The starting design was an antibody Fv set against the toxin component of a toxin-antitoxin system from Mobiluncus mulieris.

Target: MSKIIPSAYKHGFTDADILCAWDNYVWQIVEVQEPPKVIRLGYDSKARALEVGGVFDSEDWLIIHAMKARKKYLQQVPMPVRGYLL

Starting design: VH: EVQLVESGGGLVQPGGSLRLSCAASGFSISLDAMSWVRQAPGKGLEWVSVIEIPGSTNYADSVKGRFTISRHNSKNTLYLQMNSLRAEDTAVYYCARKKNFISVWGQGTTVTVSS VL: DIVMTQSPSFLSASVGDRVTITCRASQGVKSYRLAWYQQKPGKAPKLLIYAANALESGVPSRFSGSGSGTEFTLTISSLQPEDFATYYCQQNGKYNILTFGQGTKLEIK

The predicted pose of the binder on its target:
């Protein structure tokens, strides 16, 4: 189960937007092995490309971050797949 | 190099149990989704089970309640515990690493369920 | 649950032929979650195409993928002897639930 914490709302995206991008991600990037931290690149319910960050806390994913997808993460996606996020 | 090596297959009677192992090298299984996919003789590929980061699991309906996927992170080993085996479970079982797609498959281990 | 149906299930072709294999989904599938695999007898499958149209590293350019929604195709532009194998489409669902097509066996004519 995923829980969204207050820091994820900083850029004004709703629960529905964030969960849509998180659950239906195009590409996942592992940032930290221990504890697990990932960035999921996906579309929200309004077709905006988001980066959504999550950290696993032993029981749940904590969604800690959500904003418009930035170049630094988009560049880590294979070139053929980036088209889906542009 | 990234490798997956399955073991533990064999001949077992219906109702019996087996545990499959998949030894991973070249990456940490704690960082990726790991999956079992099987192939009955002369048939196509069938997904069996997945274990995700952080260890949440899912199963095909045909094995739910009978099979358990698990991993031992320090041994870098994936397991499939198969209980209450049936003839239709006869297949080659592949271990698979899934980052975003299955990019690495093991060689497979054969399970035969027969009287 | 999504059902993936390949056509044809069996195909006989000659070296040099252009071959097209179709995968149809029972409901819409995100193109970025669609993959194609090649499997030769006695061997594990090998990833060919990911995200519907992206070639995996080391895969010859004669392989291509296309499609969206409920219909996807794998094309081999000029069949080579090493291409005789079974081909599977696969979609990656929510929670890493995978669904494979039933396979298309490509044999030499």
């Amino acid at each position: 189960m995923s829980k969204i914490i207050p820091s994820a709302y900083k850029h004004g995206f709703t629960d529905a937007d964030i969960l849509c991008a998180w659950d239906n991600y195009v590409w996942q990037i592992v940032e930290v092995q221990e504890p697990p931290k990932v960035i999921r690149l996906g579309y929200d319910s309004k077709a905006r490309a988001l980066e959504v960050g999550g950290v696993f806390d032993s029981e749940d994913w904590l969604i800690i971050h959500a904003m418009k997808a930035r170049k630094k993460y988009l560049q880590q996606v294979p070139m053929p797949v980036r088209g889906y996020l542009l | 190099e990234v490798q997956l090596v399955e073991s533990g297959g064999g001949l077992v009677q219906p109702g019996g149990s087996l545990r499959l192992s998949c030894a991973a090298s070249g990456f940490s299984i704690s960082l990726d989704a790991m999956s079992w996919v099987r192939q009955a003789p002369g048939k196509g590929l069938e997904w069996v089970s997945v274990i995700e980061i952080p260890g949440s699991t899912n199963y095909a309906d045909s094995v739910k309640g009978r099979f358990t996927i698990s991993r031992h992170n320090s041994k870098n080993t994936l397991y499939l515990q198969m209980n209450s085996l049936r003839a239709e479970d006869t297949a080659v079982y592949y271990c698979a690493r899934k980052k975003n797609f299955i990019s690495v498959w093991g060689q497979g281990t054969t399970v035969t369920v027969s009287s | 649950d999504i059902v993936m149906t390949q056509s044809p299930s069996f195909l006989s072709a000659s070296v040099g032929d252009r071959v097209t294999i179709t995968c149809r989904a029972s409901q819409g599938v995100k193109s970025y979650r669609l993959a194609w695999y090649q499997q030769k007898p006695g061997k594990a499958p090998k990833l060919l195409i990911y995200a519907a149209n992206a070639l995996e590293s080391g895969v010859p350019s004669r392989f291509s993928g296309s499609g969206s929604g409920t219909e996807f195709t794998l094309t081999i532009s000029s069949l080579q002897p090493e291409d005789f194998a079974t081909y599977y489409c696969q979609q990656n669902g929510k929670y890493n639930i995978l669904t494979f097509g039933q396979g298309t066996k490509l044999e030499i004519k």

Numbering is sequential along each chain, rather than by an antibody scheme. All structures and binding effects here were computed, not measured.

Heavy-chain I53 and P54 lay against the target's hydrophobic P36, F56 and W61, while heavy-chain N100 met a target strand at W27 and Q28. Light-chain Y32 and R33 hydrogen-bonded to the target backbone at N24 and Y25. Nearby light-chain residues covered target P80, V81 and Y84, and light-chain K94 formed a salt bridge with target D23. This was the first baseline, the design on which new swaps were made and judged.

Step 1 combined heavy-chain L31->V and I53->V with light-chain S31->K and Y32->F, and predicted affinity fell. No reliable pose emerged. Both valines shortened side chains that had touched the target, and phenylalanine lacks the hydroxyl with which light-chain Y32 could bond to target N24. Either change might have mattered.

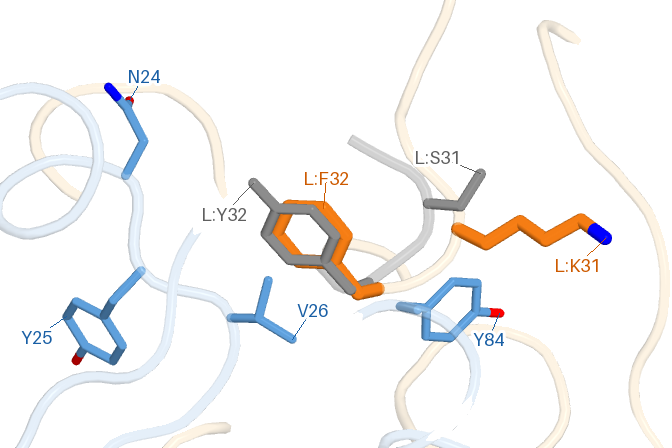
Light-chain Y32->F and S31->K near target N24, Y25, V26 and Y84, with old side chains gray, new ones orange and target residues blue. The close-ups each come from a single predicted structure, whose polar contacts are dashed; the description keeps to bonds found in a majority of the models.

Step 2 paired heavy-chain I53->V with light-chain A51->W and K94->R, and predicted binding was sharply reduced. The model could not place this variant confidently. Arginine kept the charge suited to target D23, but tryptophan may have been too bulky where light-chain A51 had approached target Y84 closely enough for a backbone hydrogen bond.

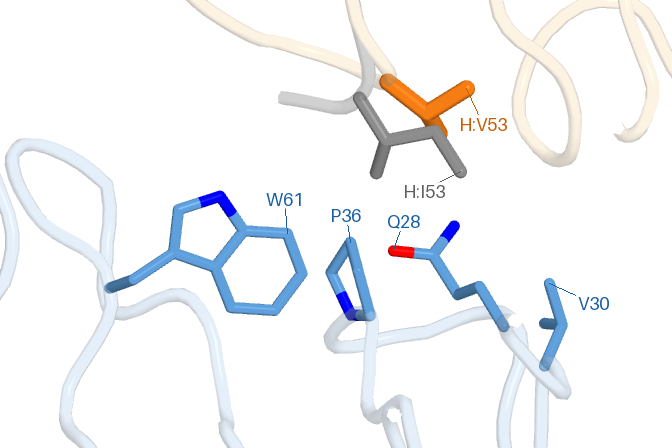
Heavy-chain I53->V, laid onto the earlier pose, near target V30, P36 and W61.

With heavy-chain P54->S and N100->D plus light-chain R33->K and N96->Y in step 3, the modelled interaction got weaker. The pose was uncertain. Heavy-chain N100 and light-chain R33 had both bonded to the target backbone; aspartate cannot donate a side-chain hydrogen bond, and lysine has less reach than arginine, so those bonds may have suffered.

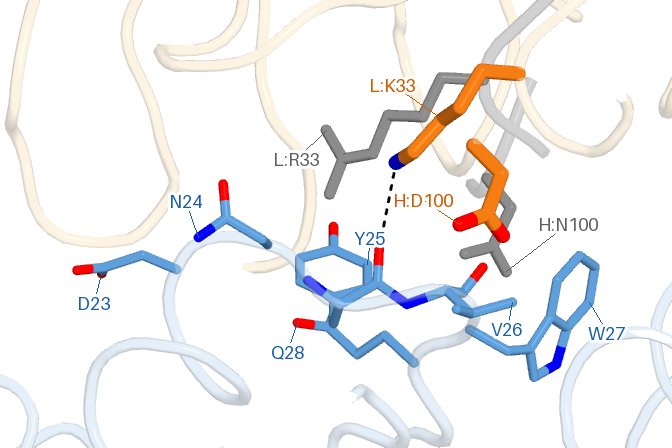
Heavy-chain N100->D and light-chain R33->K beside target residues D23 through Q28.

Step 4 tried heavy-chain I53->F and F101->L with light-chain S31->N and Y50->G, and predicted affinity dropped. Without a trustworthy pose, the cause stayed open. Glycine removed a framework ring that had rested on target P78 and V81, while phenylalanine added bulk near target P36.

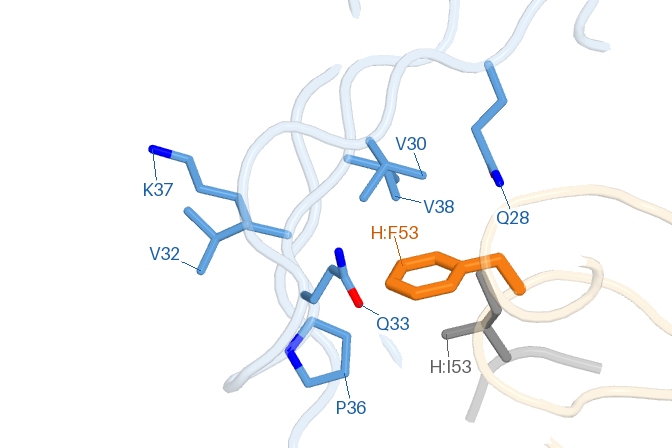
Heavy-chain I53->F near target V30, V32, P36 and V38.

Predicted binding was reduced in step 5, which brought heavy-chain L31->F, I53->R and F101->P together with light-chain R33->A. No dependable placement was found. Arginine put a charge where isoleucine had met hydrophobic target P36 and W61, and alanine could not reproduce a side-chain bond to target Y25. Both were plausible costs.

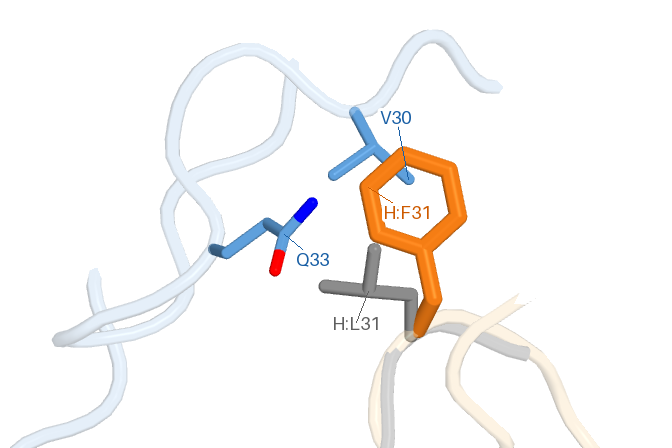
Heavy-chain L31->F, laid onto the earlier pose, beside target V30 and Q33.

Step 6 made one swap, heavy-chain S56->P in CDR-H2, and the modelled interaction got stronger. Serine had made no lasting contact, whereas proline packed against target F56 and W61. Its nonpolar ring suits aromatic faces and may also have steadied the loop. Nearby, heavy-chain P54 gained contact with target P36 and V38, and heavy-chain L31 moved from target Q33 to V32. This became the baseline.

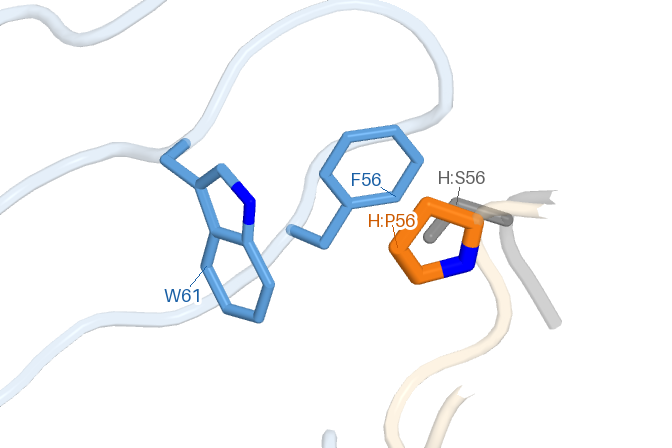
Heavy-chain S56->P against target F56 and W61, with the old binder laid onto the new pose.

Heavy-chain F101->H in CDR-H3, step 7, left predicted binding essentially unchanged. In the baseline, phenylalanine leaned on target W27; the more polar histidine made no steady contact. A new salt bridge from heavy-chain E52 to target R40 may have offset the loss. The swap was not kept.

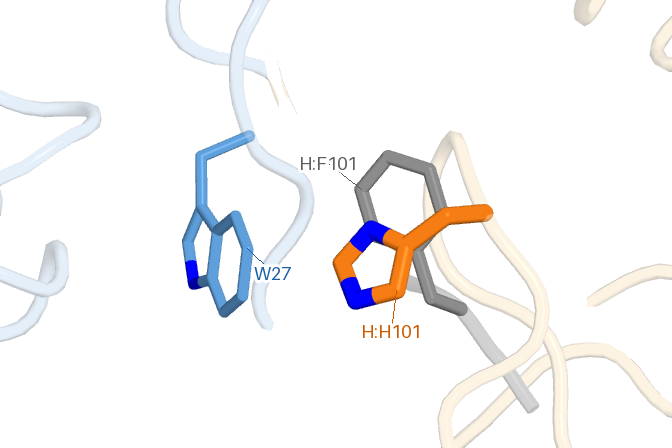
Heavy-chain F101->H beside target W27.

Step 8 joined heavy-chain S30->L, L31->S and I53->L with light-chain K30->N, and predicted affinity rose. In CDR-H1, the new leucine reached target Q33, which serine had not held, while the shortened position 31 let go of target V32. Heavy-chain L53 kept isoleucine's contact with target V30, and light-chain position 30 remained peripheral. Elsewhere, heavy-chain E52 paired with target R40, heavy-chain K99 settled on target W27, and heavy-chain N100 shifted its backbone bonding from target Q28 to Y25. No swap could be credited alone, and all four entered the baseline.

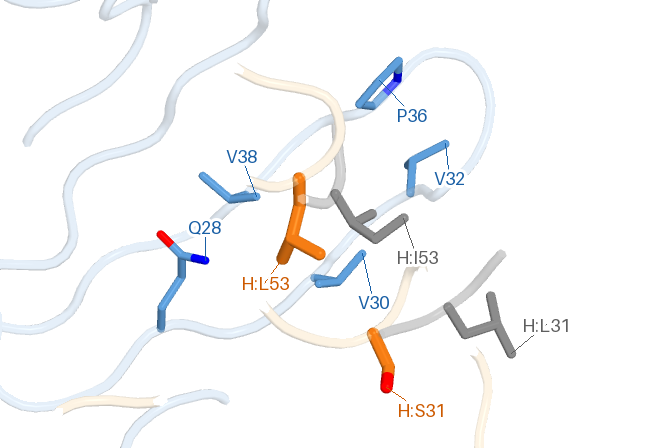
Heavy-chain I53->L and L31->S near target Q28, V30, V32 and P36.

In step 9, heavy-chain S28->T in CDR-H1 weakened the modelled interaction. Serine and threonine both merely grazed target Q33, so the contacts did not explain the loss.

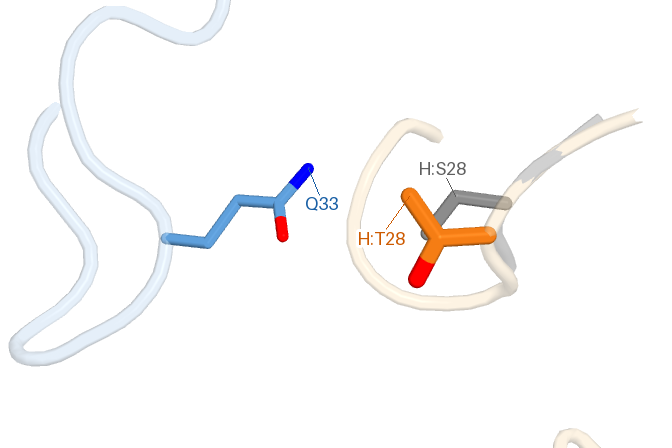
Heavy-chain S28->T near target Q33.

Step 10 introduced heavy-chain L30->R and P56->Y with light-chain Y50->L and Y95->L, and predicted affinity fell steeply. The pose could not be trusted. The swaps replaced the leucine on target Q33, the proline on target F56 and W61, and the ring on target P80 and V81, so several fitted surfaces may have been disturbed together.

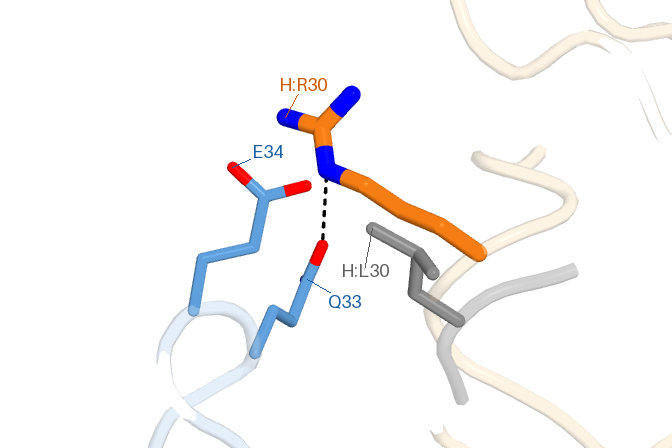
Heavy-chain L30->R beside target Q33 and E34.

Light-chain A54->I, N92->Q and Y95->G made up step 11, and predicted binding was greatly reduced. Isoleucine extended CDR-L2's contact from target P80 to V81, while light-chain position 92 still only brushed target Y25 and position 95 held no stable contact. None of this accounted for the drop, though glycine might have loosened CDR-L3.

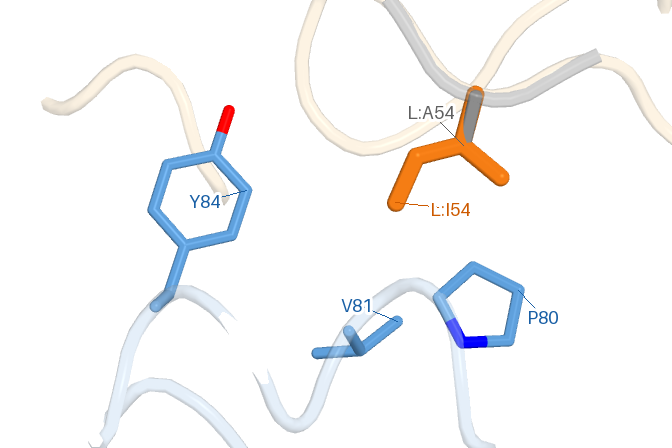
Light-chain A54->I near target P80, V81 and Y84.

Step 12 combined heavy-chain L30->F, L53->G and K99->A with light-chain Y32->N, and the modelled interaction got much weaker. No convincing pose remained. Light-chain Y32 had nestled among target N24, Y25, V26, Y43 and Y84, a space asparagine could hardly fill. Glycine and alanine also removed side chains from target V30 and W27, so lost packing was a likely cause.

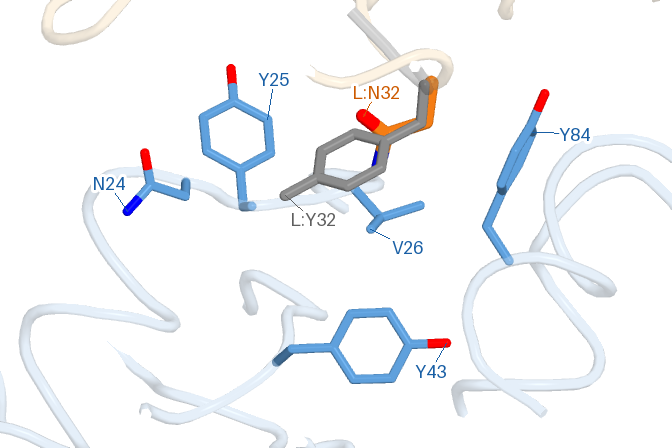
Light-chain Y32->N among target N24, Y25, V26, Y43 and Y84.

Predicted affinity fell heavily in step 13, with heavy-chain G55->S and light-chain S31->D, Y32->W and Y50->F. Tryptophan added a bond to the target Y25 backbone but lost packing on target N24 and Y25. Aspartate still touched target Y84, phenylalanine still covered target P80 and V81, and serine stayed marginal. Heavy-chain P56 lost target W61, and light-chain N96 lost its bond to target Y25. The larger ring may have shifted the fit, but it was not tested alone.

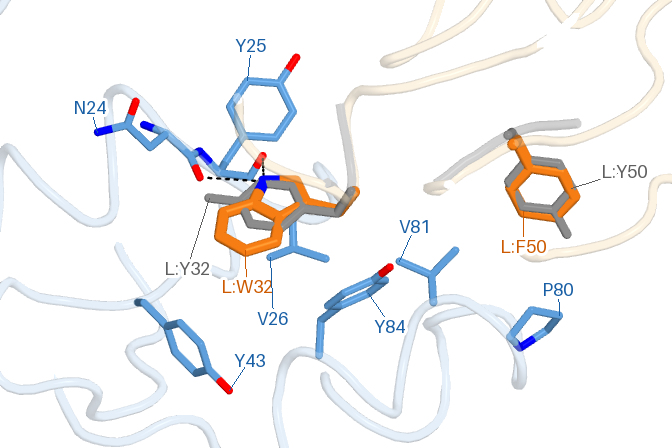
Light-chain Y32->W and Y50->F near target N24, Y25, Y43, P80, V81 and Y84.

Step 14 isolated light-chain N92->Q, and predicted binding was reduced. Either amide only skimmed target Y25, yet heavy-chain K99 left target W27, and heavy-chain N100 traded its backbone bonds at target Y25 and V26 for one at Q28. The longer side chain may have nudged neighbouring CDR-H3, and it could account for part of the loss in step 11.

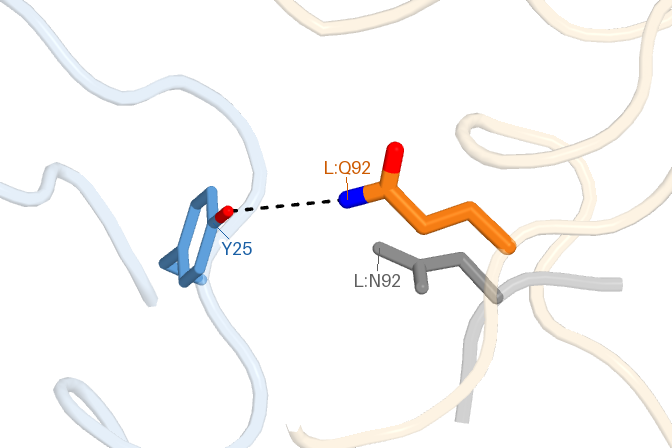
Light-chain N92->Q beside target Y25.

For step 15, heavy-chain S28->T accompanied light-chain A54->I and N96->A, and the modelled interaction weakened greatly. Isoleucine again reached target V81, but alanine gave up asparagine's hydrogen bond and packing with target Y25, and CDR-H3 rearranged as in step 14. That lost bond probably compounded the cost of the threonine, already unfavorable alone.

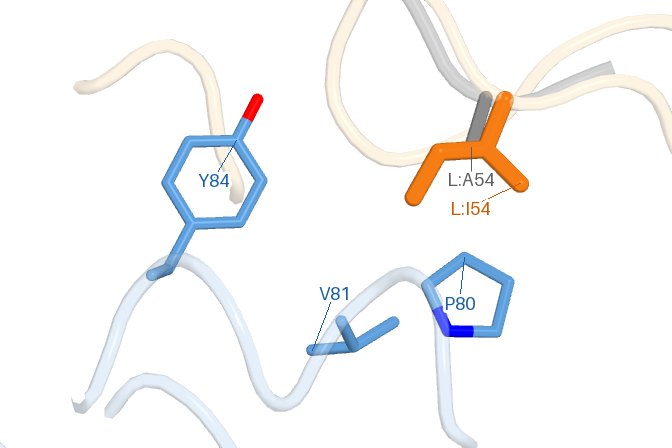
Light-chain A54->I beside target P80, V81 and Y84.

Step 16 put heavy-chain P54->A with light-chain S31->P and A54->I, and predicted binding improved. Alanine retained target P36 and added E34, proline kept serine's contact with target Y84, and isoleucine spanned hydrophobic target P80 and V81. Light-chain A51 gained packing on target Y84 and light-chain K94 regained its salt bridge to target D23, although light-chain Y32 stopped packing on target N24. The isoleucine's companions had therefore probably driven the losses in steps 11 and 15, though its own contribution was never isolated. All three swaps were kept.

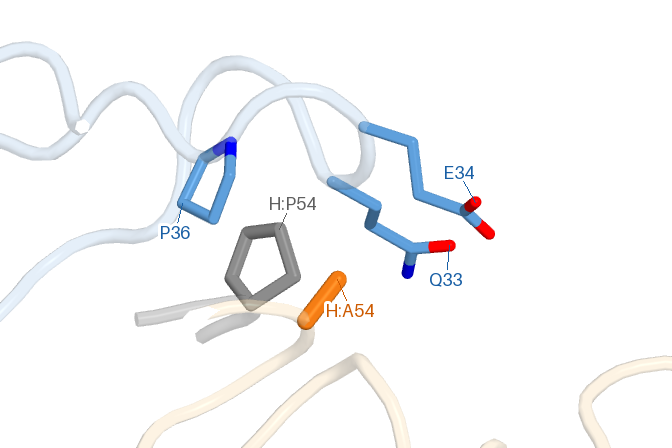
Heavy-chain P54->A near target Q33, E34 and P36.

That design was the best overall, carrying the swaps from steps 6, 8 and 16, with a confidently modelled interface and predicted binding far better than at the start.

Final design: VH: EVQLVESGGGLVQPGGSLRLSCAASGFSILSDAMSWVRQAPGKGLEWVSVIELAGPTNYADSVKGRFTISRHNSKNTLYLQMNSLRAEDTAVYYCARKKNFISVWGQGTTVTVSS VL: DIVMTQSPSFLSASVGDRVTITCRASQGVNPYRLAWYQQKPGKAPKLLIYAANILESGVPSRFSGSGSGTEFTLTISSLQPEDFATYYCQQNGKYNILTFGQGTKLEIK

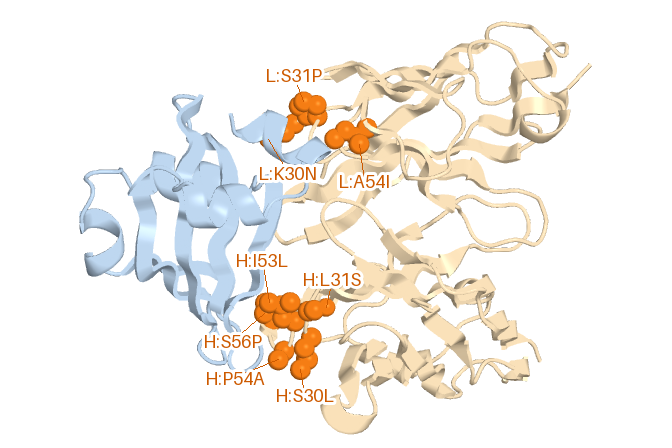
The final complex, with the target pale blue, the binder pale orange and side chains that differ from the start as orange spheres.

The predictions favored nonpolar cover for the target's hydrophobic patches. The clearest case was proline at heavy-chain 56, against target F56 and W61. Support came only from combined swaps for heavy-chain L30 on target Q33 and E34, heavy-chain L53 and A54 around target V30 and P36, light-chain P31 on target Y84, and light-chain I54 beside Y50 on target P80 and V81.

Along target N24 to W27, they favored keeping hydrogen-bonding side chains at light-chain Y32, R33 and N96 and heavy-chain N100, with the long heavy-chain K99 against the tryptophan. Complementary charges completed the interface: light-chain K94 for target D23, and heavy-chain E52 for target R40.

Sets of swaps that stripped large contacting side chains or resized light-chain Y32 were predicted to bind less well. So were heavy-chain S28->T and light-chain N92->Q individually, a reason to avoid assuming that a conservative swap at the edge of this interface is harmless.